Interviewer: One arginine stands out at this site, surrounded by acidic side chains from a 79-residue minibinder. It belongs to the target, a subtilisin inhibitor domain-containing protein from Actinophytocola.

Target sequence: MTSHRLGGTLLALAASLSVVLAPTADAEPRTSTLTLAVLGPEGALHVVRLLCDPPGGTHPAPVRACRELAAAGGDFDELGREDGMCTMEYRPVVAVARGDWDGEPVRWRERFANPCLMSMGTGTVFDF

Starting binder: DILEKLGKKLVKQIEQIYEDFKEIFQDIVEDYGENNGGSSEDIERIVKNLLRQLIKQLLDLIEEEEKELMEELKEKRKQ

Structure prediction before any mutation:
Amino acid sequence: MTSHRLGGTLLALAASLSVVLAPTADAEPRTSTLTLAVLGPEGALHVVRLLCDPPGGTHPAPVRACRELAAAGGDFDELGREDGMCTMEYRPVVAVARGDWDGEPVRWRERFANPCLMSMGTGTVFDF
Amino acid sequence: DILEKLGKKLVKQIEQIYEDFKEIFQDIVEDYGENNGGSSEDIERIVKNLLRQLIKQLLDLIEEEEKELMEELKEKRKQ
Repeated sequence: MTSHRLGGTLLALAASLSVVLAPTADAEPRTSTLTLAVLGPEGALHVVRLLCDPPGGTHPAPVRACRELAAAGGDFDELGREDGMCTMEYRPVVAVARGDWDGEPVRWRERFANPCLMSMGTGTVFDF
Repeated sequence: DILEKLGKKLVKQIEQIYEDFKEIFQDIVEDYGENNGGSSEDIERIVKNLLRQLIKQLLDLIEEEEKELMEELKEKRKQ
């Protein structure tokens, strides 16, 4: 009775139908729309919206965040560049990014051992 | 006419925010189960905080669109 595993075939049919939508406007740059979240200690949760091209949303520094993300080519794994010193205190935080960057879906999550390491690894993008 | 355009735009934006929040919740729960053992009290706190953040983002969106609507109405009245 669990035909939920057959849902994969329905997703395949949906994927083939999306070919009709394939000629999207790559000639027009798309505004990037990102939802960024930080889960801190004790369930503290902060969420912002970051828009790029043009910069906006509820992020406290969208111009710098967009600039840093663009310099990384939209690759969240390439954001870190601060040369600093962090304690080795274990206060884990989780950073999550979802949405799209220049028309490409973004699905990124990383756990950092503490907030200092997150700041070092992500610059302004997760500084909220 | 103007209200219909605004309403369709708002529905689309709300759906986008909701889908992002669903995926963020799944990411958090998955990470929590993998690394923290996932106590039900901690998950409950995270759900409450996520709902508060969702409501905040929706209210901010509505306020932004309200300002745009008011500017459009002022512009049309001057014509």

Designer: That is target R109, on a sheet mixing arginines with hydrophobic residues, across which two binder helices lie. All structures and binding effects here are computed, not measured. Residues are the binder's unless I assign them to the target, and the reference is the best design so far.

Interviewer: Would Y32K+N36M+Q57R be preferred over the starting design?

Designer: No, the reference is predicted to bind better. On helix 2, Q57 hydrogen-bonds to the target's R49, T58 and V47 backbone. R57 loses those bonds and brings positive charge near target R49, which may repel it. On helix 1, K32 only grazes target L39, where tyrosine packs.

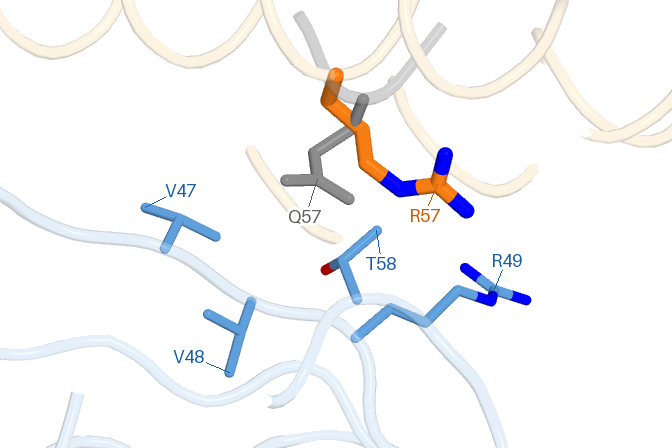
Q57R near target V47, R49 and T58, with the old side chain gray, the new one orange and target residues blue. Only one of the repeated predictions is pictured each time, with dashes for its possible hydrogen bonds; only those that persist from model to model count as bonds in the text.

Interviewer: With G7T+D20N, is binding tightened or loosened?

Designer: Loosened, by the look of the prediction. On helix 1, position 7 has no lasting target contact, and N20 keeps the aspartate's hydrogen bond and packing with target T35. The contacts don't explain the drop.

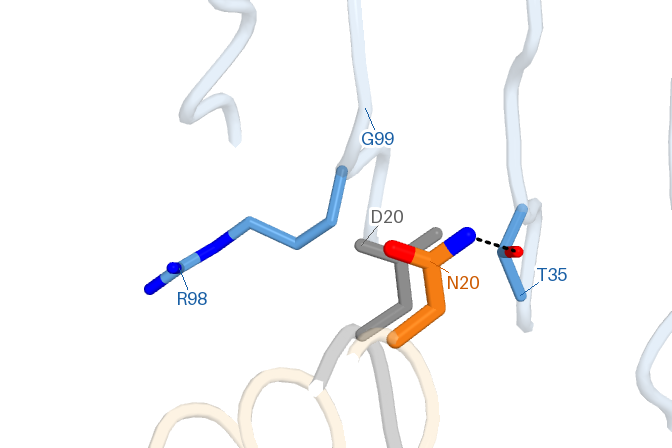
D20N beside target T35, R98 and G99.

Interviewer: Is D27E+E30Y+Y32F bad news for binding?

Designer: Yes, it's predicted to be bad news. On helix 1, E27 keeps a salt bridge to target R109 but exchanges target R98 for target R107. Y30 merely rests against target R109, where glutamate pairs charges, and F32 loses target L39. Any of these could contribute.

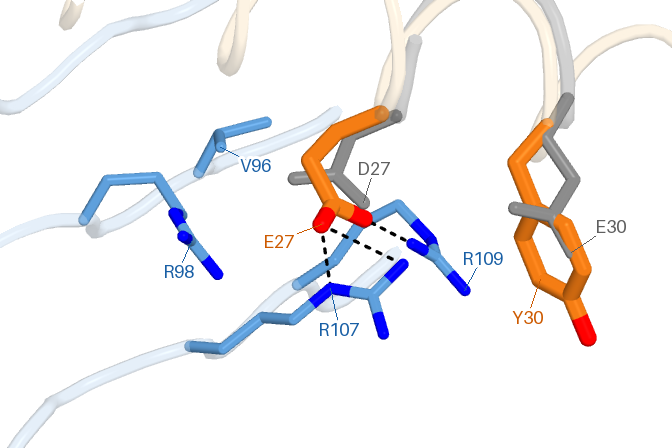
D27E+E30Y with target V96, R98, R107 and R109.

Interviewer: Good or bad for binding: D20L+I46T+N49H+L61I?

Designer: Very bad, as computed, with no reliable bound arrangement. In the reference, D20 hydrogen-bonds to target T35, while on helix 2, I46 meets target L39 and N49 bonds to the target's G43 backbone. Leucine's side chain cannot hydrogen-bond, but the blame can't be assigned.

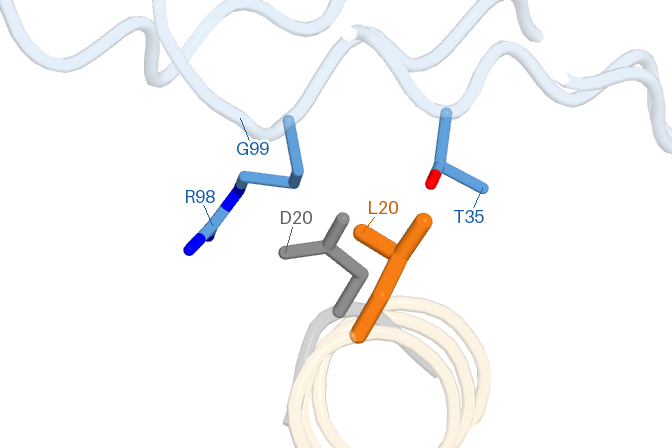
D20L overlaid on the reference pose, near target T35 and R98.

Interviewer: Is it correct that Q13D+D31E+N35E+R45K outperforms the reference?

Designer: Correct, it is predicted to bind better, and all four mutations carry forward. Late in helix 1, E31 forms salt bridges with the target's R109 and R111, whereas D31 bridges only the latter. Longer reach may help, though it isn't isolated. Loop residue 35 lets go of target R111, and E34 of target R109.

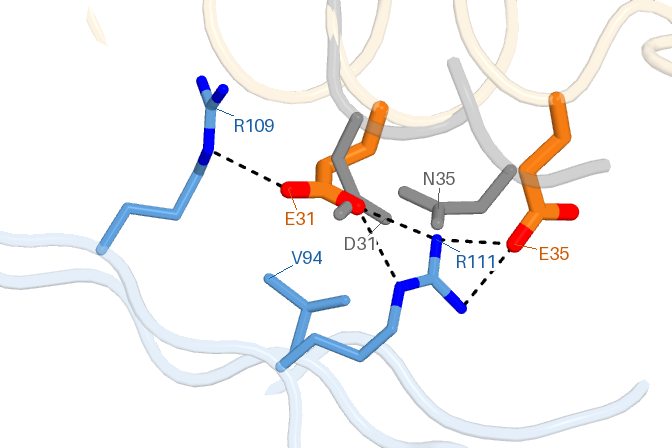
D31E+N35E with target V94, R109 and R111.

Interviewer: Would I24V+Q53H+L58K be preferred over this reference?

Designer: No, the reference is expected to bind far better, and the variant can't be placed reliably. Both helices are affected: I24 normally sits on the target's T35 and A37, and Q53 bonds to the target's V47 backbone. L58 has no stable target contact.

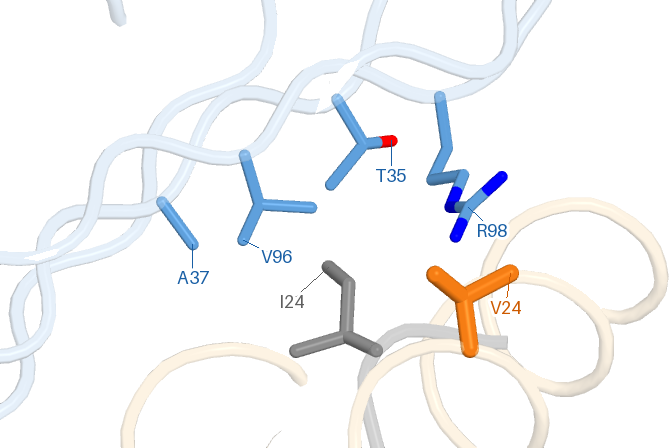
I24V overlaid on the reference pose, with target T35, A37, V96 and R98.

Interviewer: With just I24V+Q53H, is binding tightened or loosened?

Designer: Loosened, the prediction suggests. The shorter valine only skims its target patch. H53 moves the backbone bond from target V47 to target L45, and Q57 loses its bonds to the target's V47 and T58. The milder drop implies that L58K adds harm, perhaps by disturbing the binder's own packing.

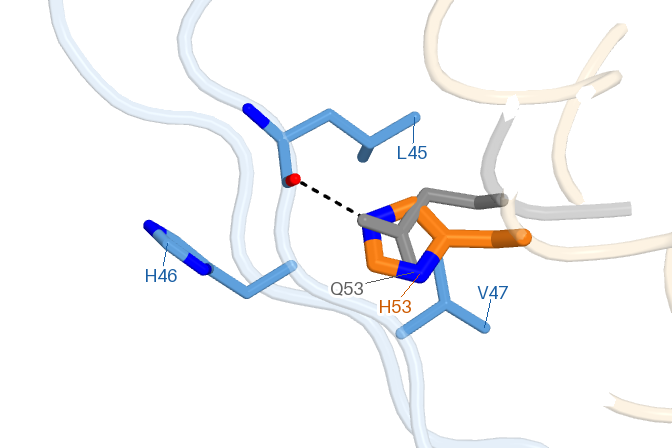
Q53H along target L45, H46 and V47.

Interviewer: Is F21I+E35Y+Q53Y bad news?

Designer: Yes, very bad news for modelled binding. On helix 1, I21 loses phenylalanine's contact with target V47, and Y53 touches that valine without bonding to its backbone. New packing between Y35 and the target's P92 and R111 apparently can't compensate.

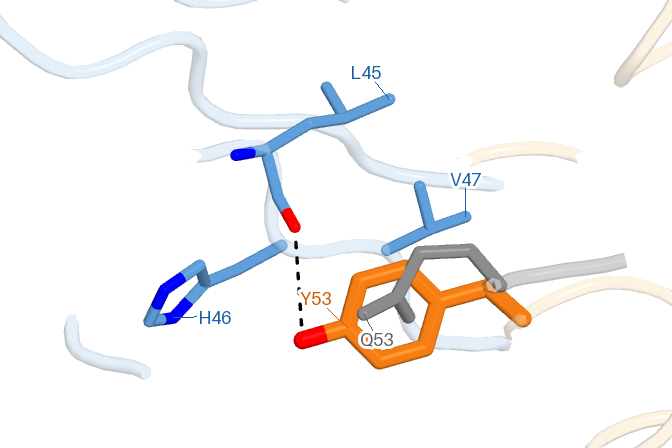
Q53Y along target L45, H46 and V47.

Interviewer: Good or bad: N49S+D60N?

Designer: Neither, as predicted, so the reference stays. S49 loses the bond to the target's G43 backbone but still meets target L45, and N60 stays against target T58. That bond seems dispensable here.

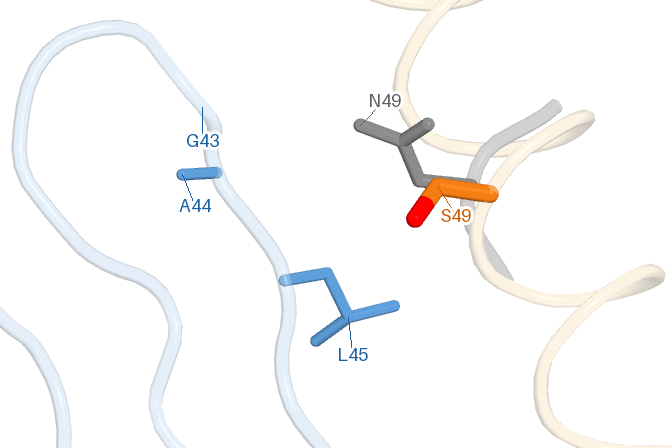
N49S beside target G43, A44 and L45.

Interviewer: Is it correct that I17L+D20N+N49K outperforms the reference?

Designer: Correct, predicted binding improves, and it becomes the reference. All three positions keep their contacts, while the binder shifts, N20 adds packing against target R98, and L61 settles on target R49. D20N also appears in an earlier losing variant, so its value may depend on context.

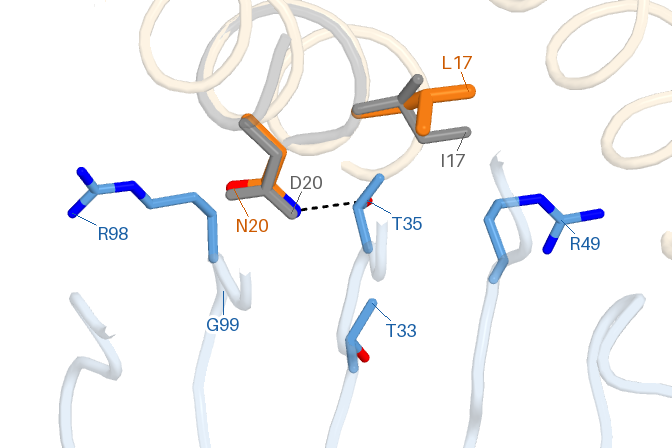
D20N+I17L near target T35, R49 and R98, with the old binder overlaid on the new pose.

Interviewer: Would Q53H+Q57L+E65F be preferred for engaging the target?

Designer: Yes, it is predicted to bind better and carries forward. The binder shifts again. Q53 by now only touches target V47, whereas H53 lies along the target's L45, H46 and V47, bonding to the backbone of the first. L57 gives up glutamine's hydrogen bonds but keeps target T58, and F65 makes no lasting contact. Histidine may suit this shifted arrangement better than the earlier one.

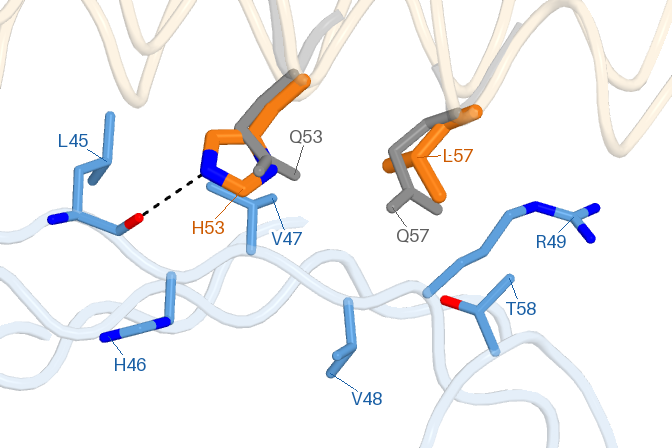
Q57L+Q53H with target L45, H46, V47, R49 and T58.

Interviewer: With F21Q+D27L, is binding tightened or loosened?

Designer: Greatly loosened, going by the prediction. L27 still packs but cannot make aspartate's salt bridges to the target's R98 and R109. Q21 loses the ring's packing against the target's T35 and V47. Both substitutions plausibly mismatch the surface opposite them.

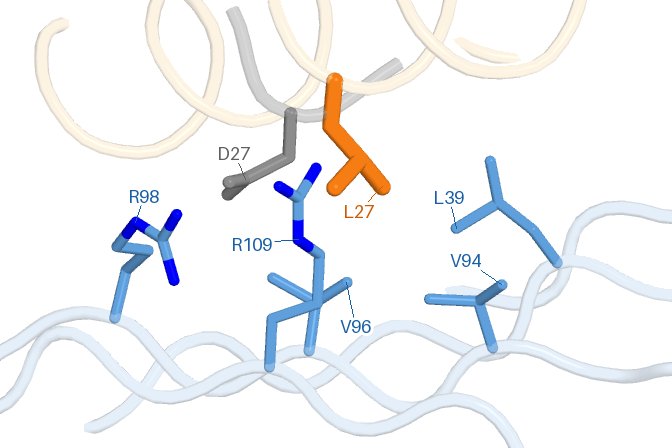
D27L among target V96, R98 and R109.

Interviewer: Is D13N+I24M+E31Q bad news?

Designer: Yes, predicted binding is far worse. The amides lose the salt bridges from D13, on helix 1, to target R49, and from E31 to the target's R109 and R111. M24 touches more of the sheet, yet F21 loses its packing, perhaps because methionine crowds the interface.

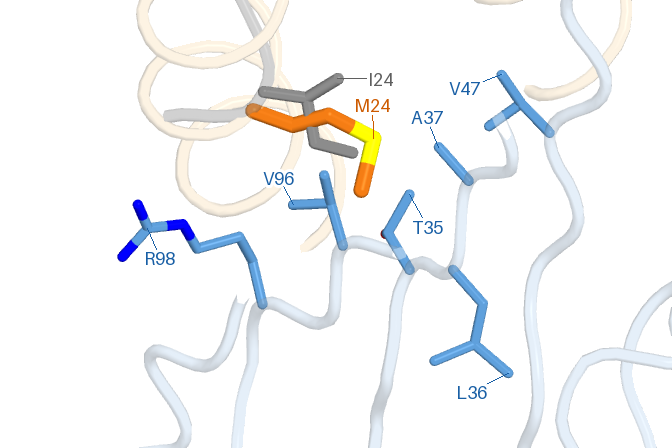
I24M against target T35, L36, A37, V96 and R98.

Interviewer: Good or bad: N20Q+F21L+I46L?

Designer: Neither, as modelled, and it isn't kept. Q20 adds bonds to the backbone of the target's T33 and T35, but L21 only brushes the surface that phenylalanine covers. L46 still meets target G43. Gains and losses may cancel.

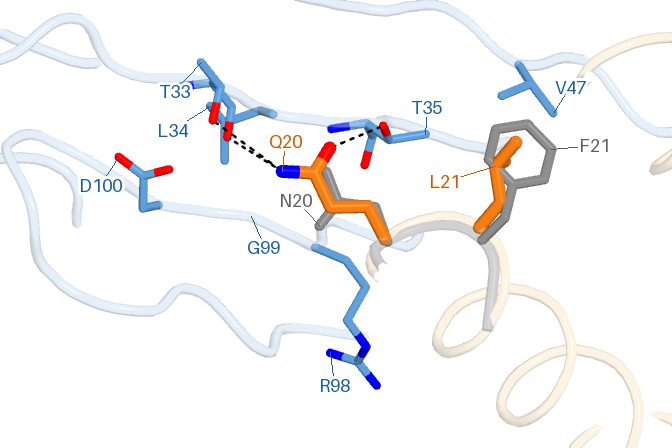
N20Q+F21L with target T33, T35, V47 and R98.

Interviewer: Is it correct that Q16N+E23Q+H53Y outperforms the reference?

Designer: Incorrect; predicted performance is on par, so the reference stands. Y53 reproduces histidine's packing and backbone bond, suggesting that either ring fits here. On helix 1, Q23 replaces a salt bridge to target R98 with a hydrogen bond, and N16 loses target T33.

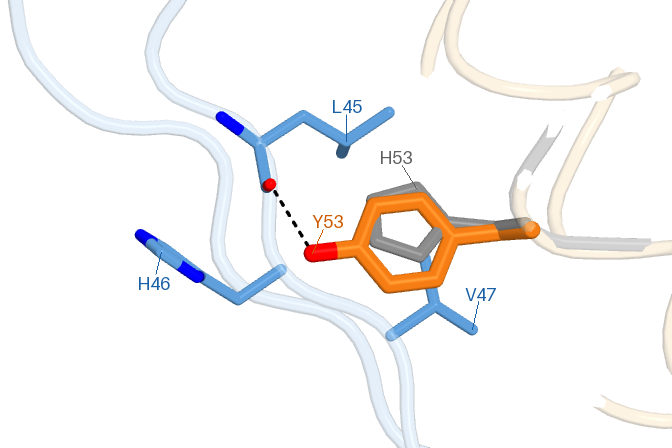
H53Y along target L45, H46 and V47.

Interviewer: Would E23W+I24Q+E31Q be preferred?

Designer: No, the reference is predicted to bind far better, and no trustworthy complex emerges. Two acids that pair with target arginines disappear, and a polar amide replaces the isoleucine lying on the target's T35 and A37. Each is a plausible cost.

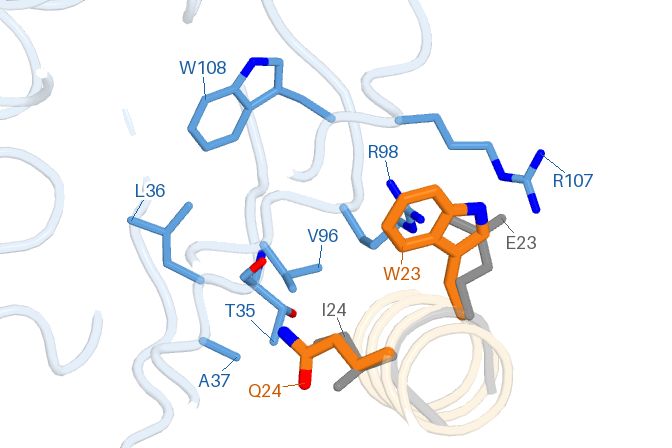
I24Q+E23W overlaid on the reference pose, near target T35, A37, R98 and R107.

Interviewer: With D27N+I28E+L61M, is binding tightened or loosened?

Designer: Much loosened in the prediction, with the binder's placement uncertain. D27N removes the charge facing the target's R98 and R109, while I28E puts one where isoleucine meets hydrophobic target L39. Net charge is unchanged, so its location probably matters. L61M also alters a contact with target R49.

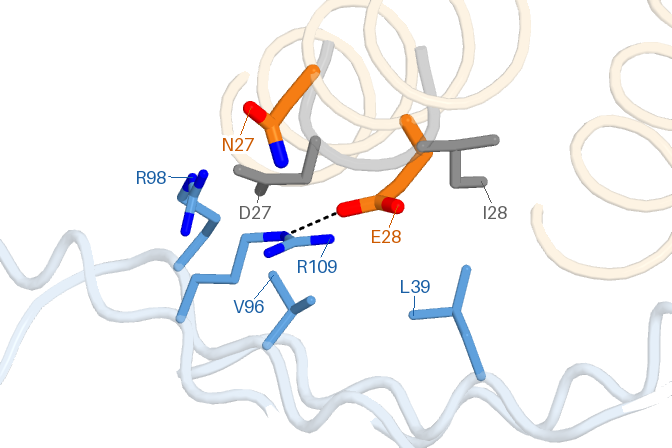
D27N+I28E with target L39, V96, R98 and R109.

Interviewer: Is Y32V+E34K bad news?

Designer: No, it's good news for predicted binding, and both mutations are kept. At the end of helix 1, V32 meets target L39 as tyrosine does, and position 34 has no lasting contact either way. The benefit may be indirect: L17 regains target R49, I24 reaches target V96, and D27 recovers a backbone hydrogen bond with target R109, although N20 and F21 leave target T35.

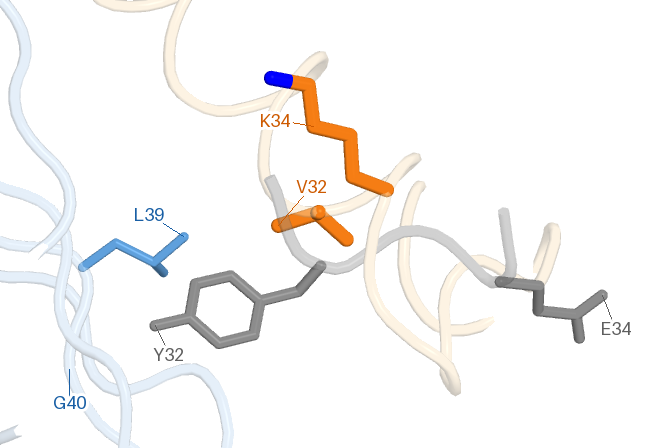
Y32V+E34K near target L39 and G40.

Interviewer: Good or bad: F21Y+D60E+L61F+E64F?

Designer: Very bad, as computed, with no dependable bound structure. Y21 adds a hydroxyl where the ring meets hydrophobic target V47. On helix 2, F64 cannot make glutamate's salt bridge to target R49, and F61 adds bulk beside that arginine. Their effects can't be separated.

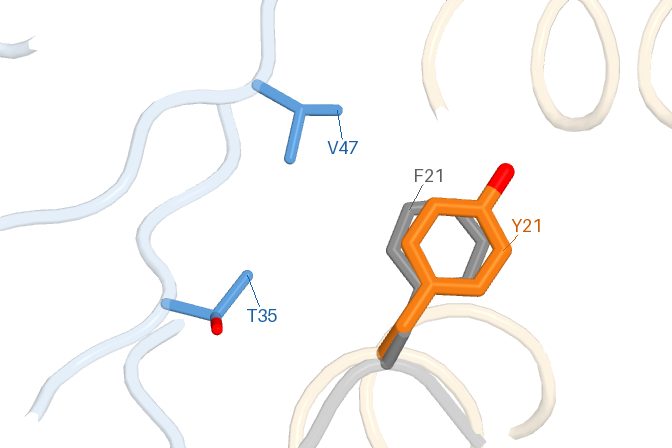
F21Y overlaid on the reference pose, beside target T35 and V47.

Interviewer: Which design is best overall?

Designer: The one combining Q13D+D31E+N35E+R45K, I17L+D20N+N49K, Q53H+Q57L+E65F and Y32V+E34K. It is predicted to bind far better than the start, with a confidently modelled interface.

Final binder: DILEKLGKKLVKDIEQLYENFKEIFQDIVEEVGKENGGSSEDIEKIVKKLLRHLIKLLLDLIEEFEKELMEELKEKRKQ

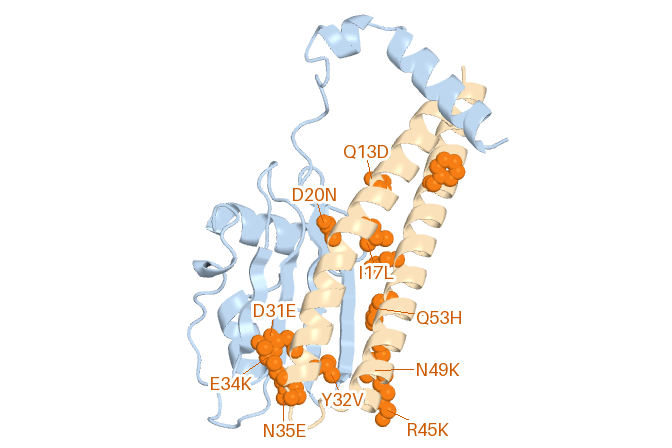
The final complex, with the target pale blue, the binder pale orange and side chains that differ from the start as orange spheres.

Interviewer: What does this target want from a binder?

Designer: The predictions favor a hydrophobic center edged with acids. On helix 1, that means phenylalanine at 21 against target V47, isoleucine at 24 over the target's T35, A37 and V96, and aliphatic residues at 28 and 32 by the target's L45 and L39. Alongside them, D27 and E31 pair with the target's R98, R109 and R111, supported by E23, E30 and E35.

On helix 2, they favor a hydrogen-bonding ring at 53 along the target strand from L45 to V47, with leucines at 57 and 61 and an acid at 64 around target R49. Positions 20 and 49 seem to accept several polar side chains.

They disfavor variants that neutralize 27 or 31, replace I24, make 21 or 28 polar, or put positive charge at 57. Because these mutations come in groups, each preference remains an inference.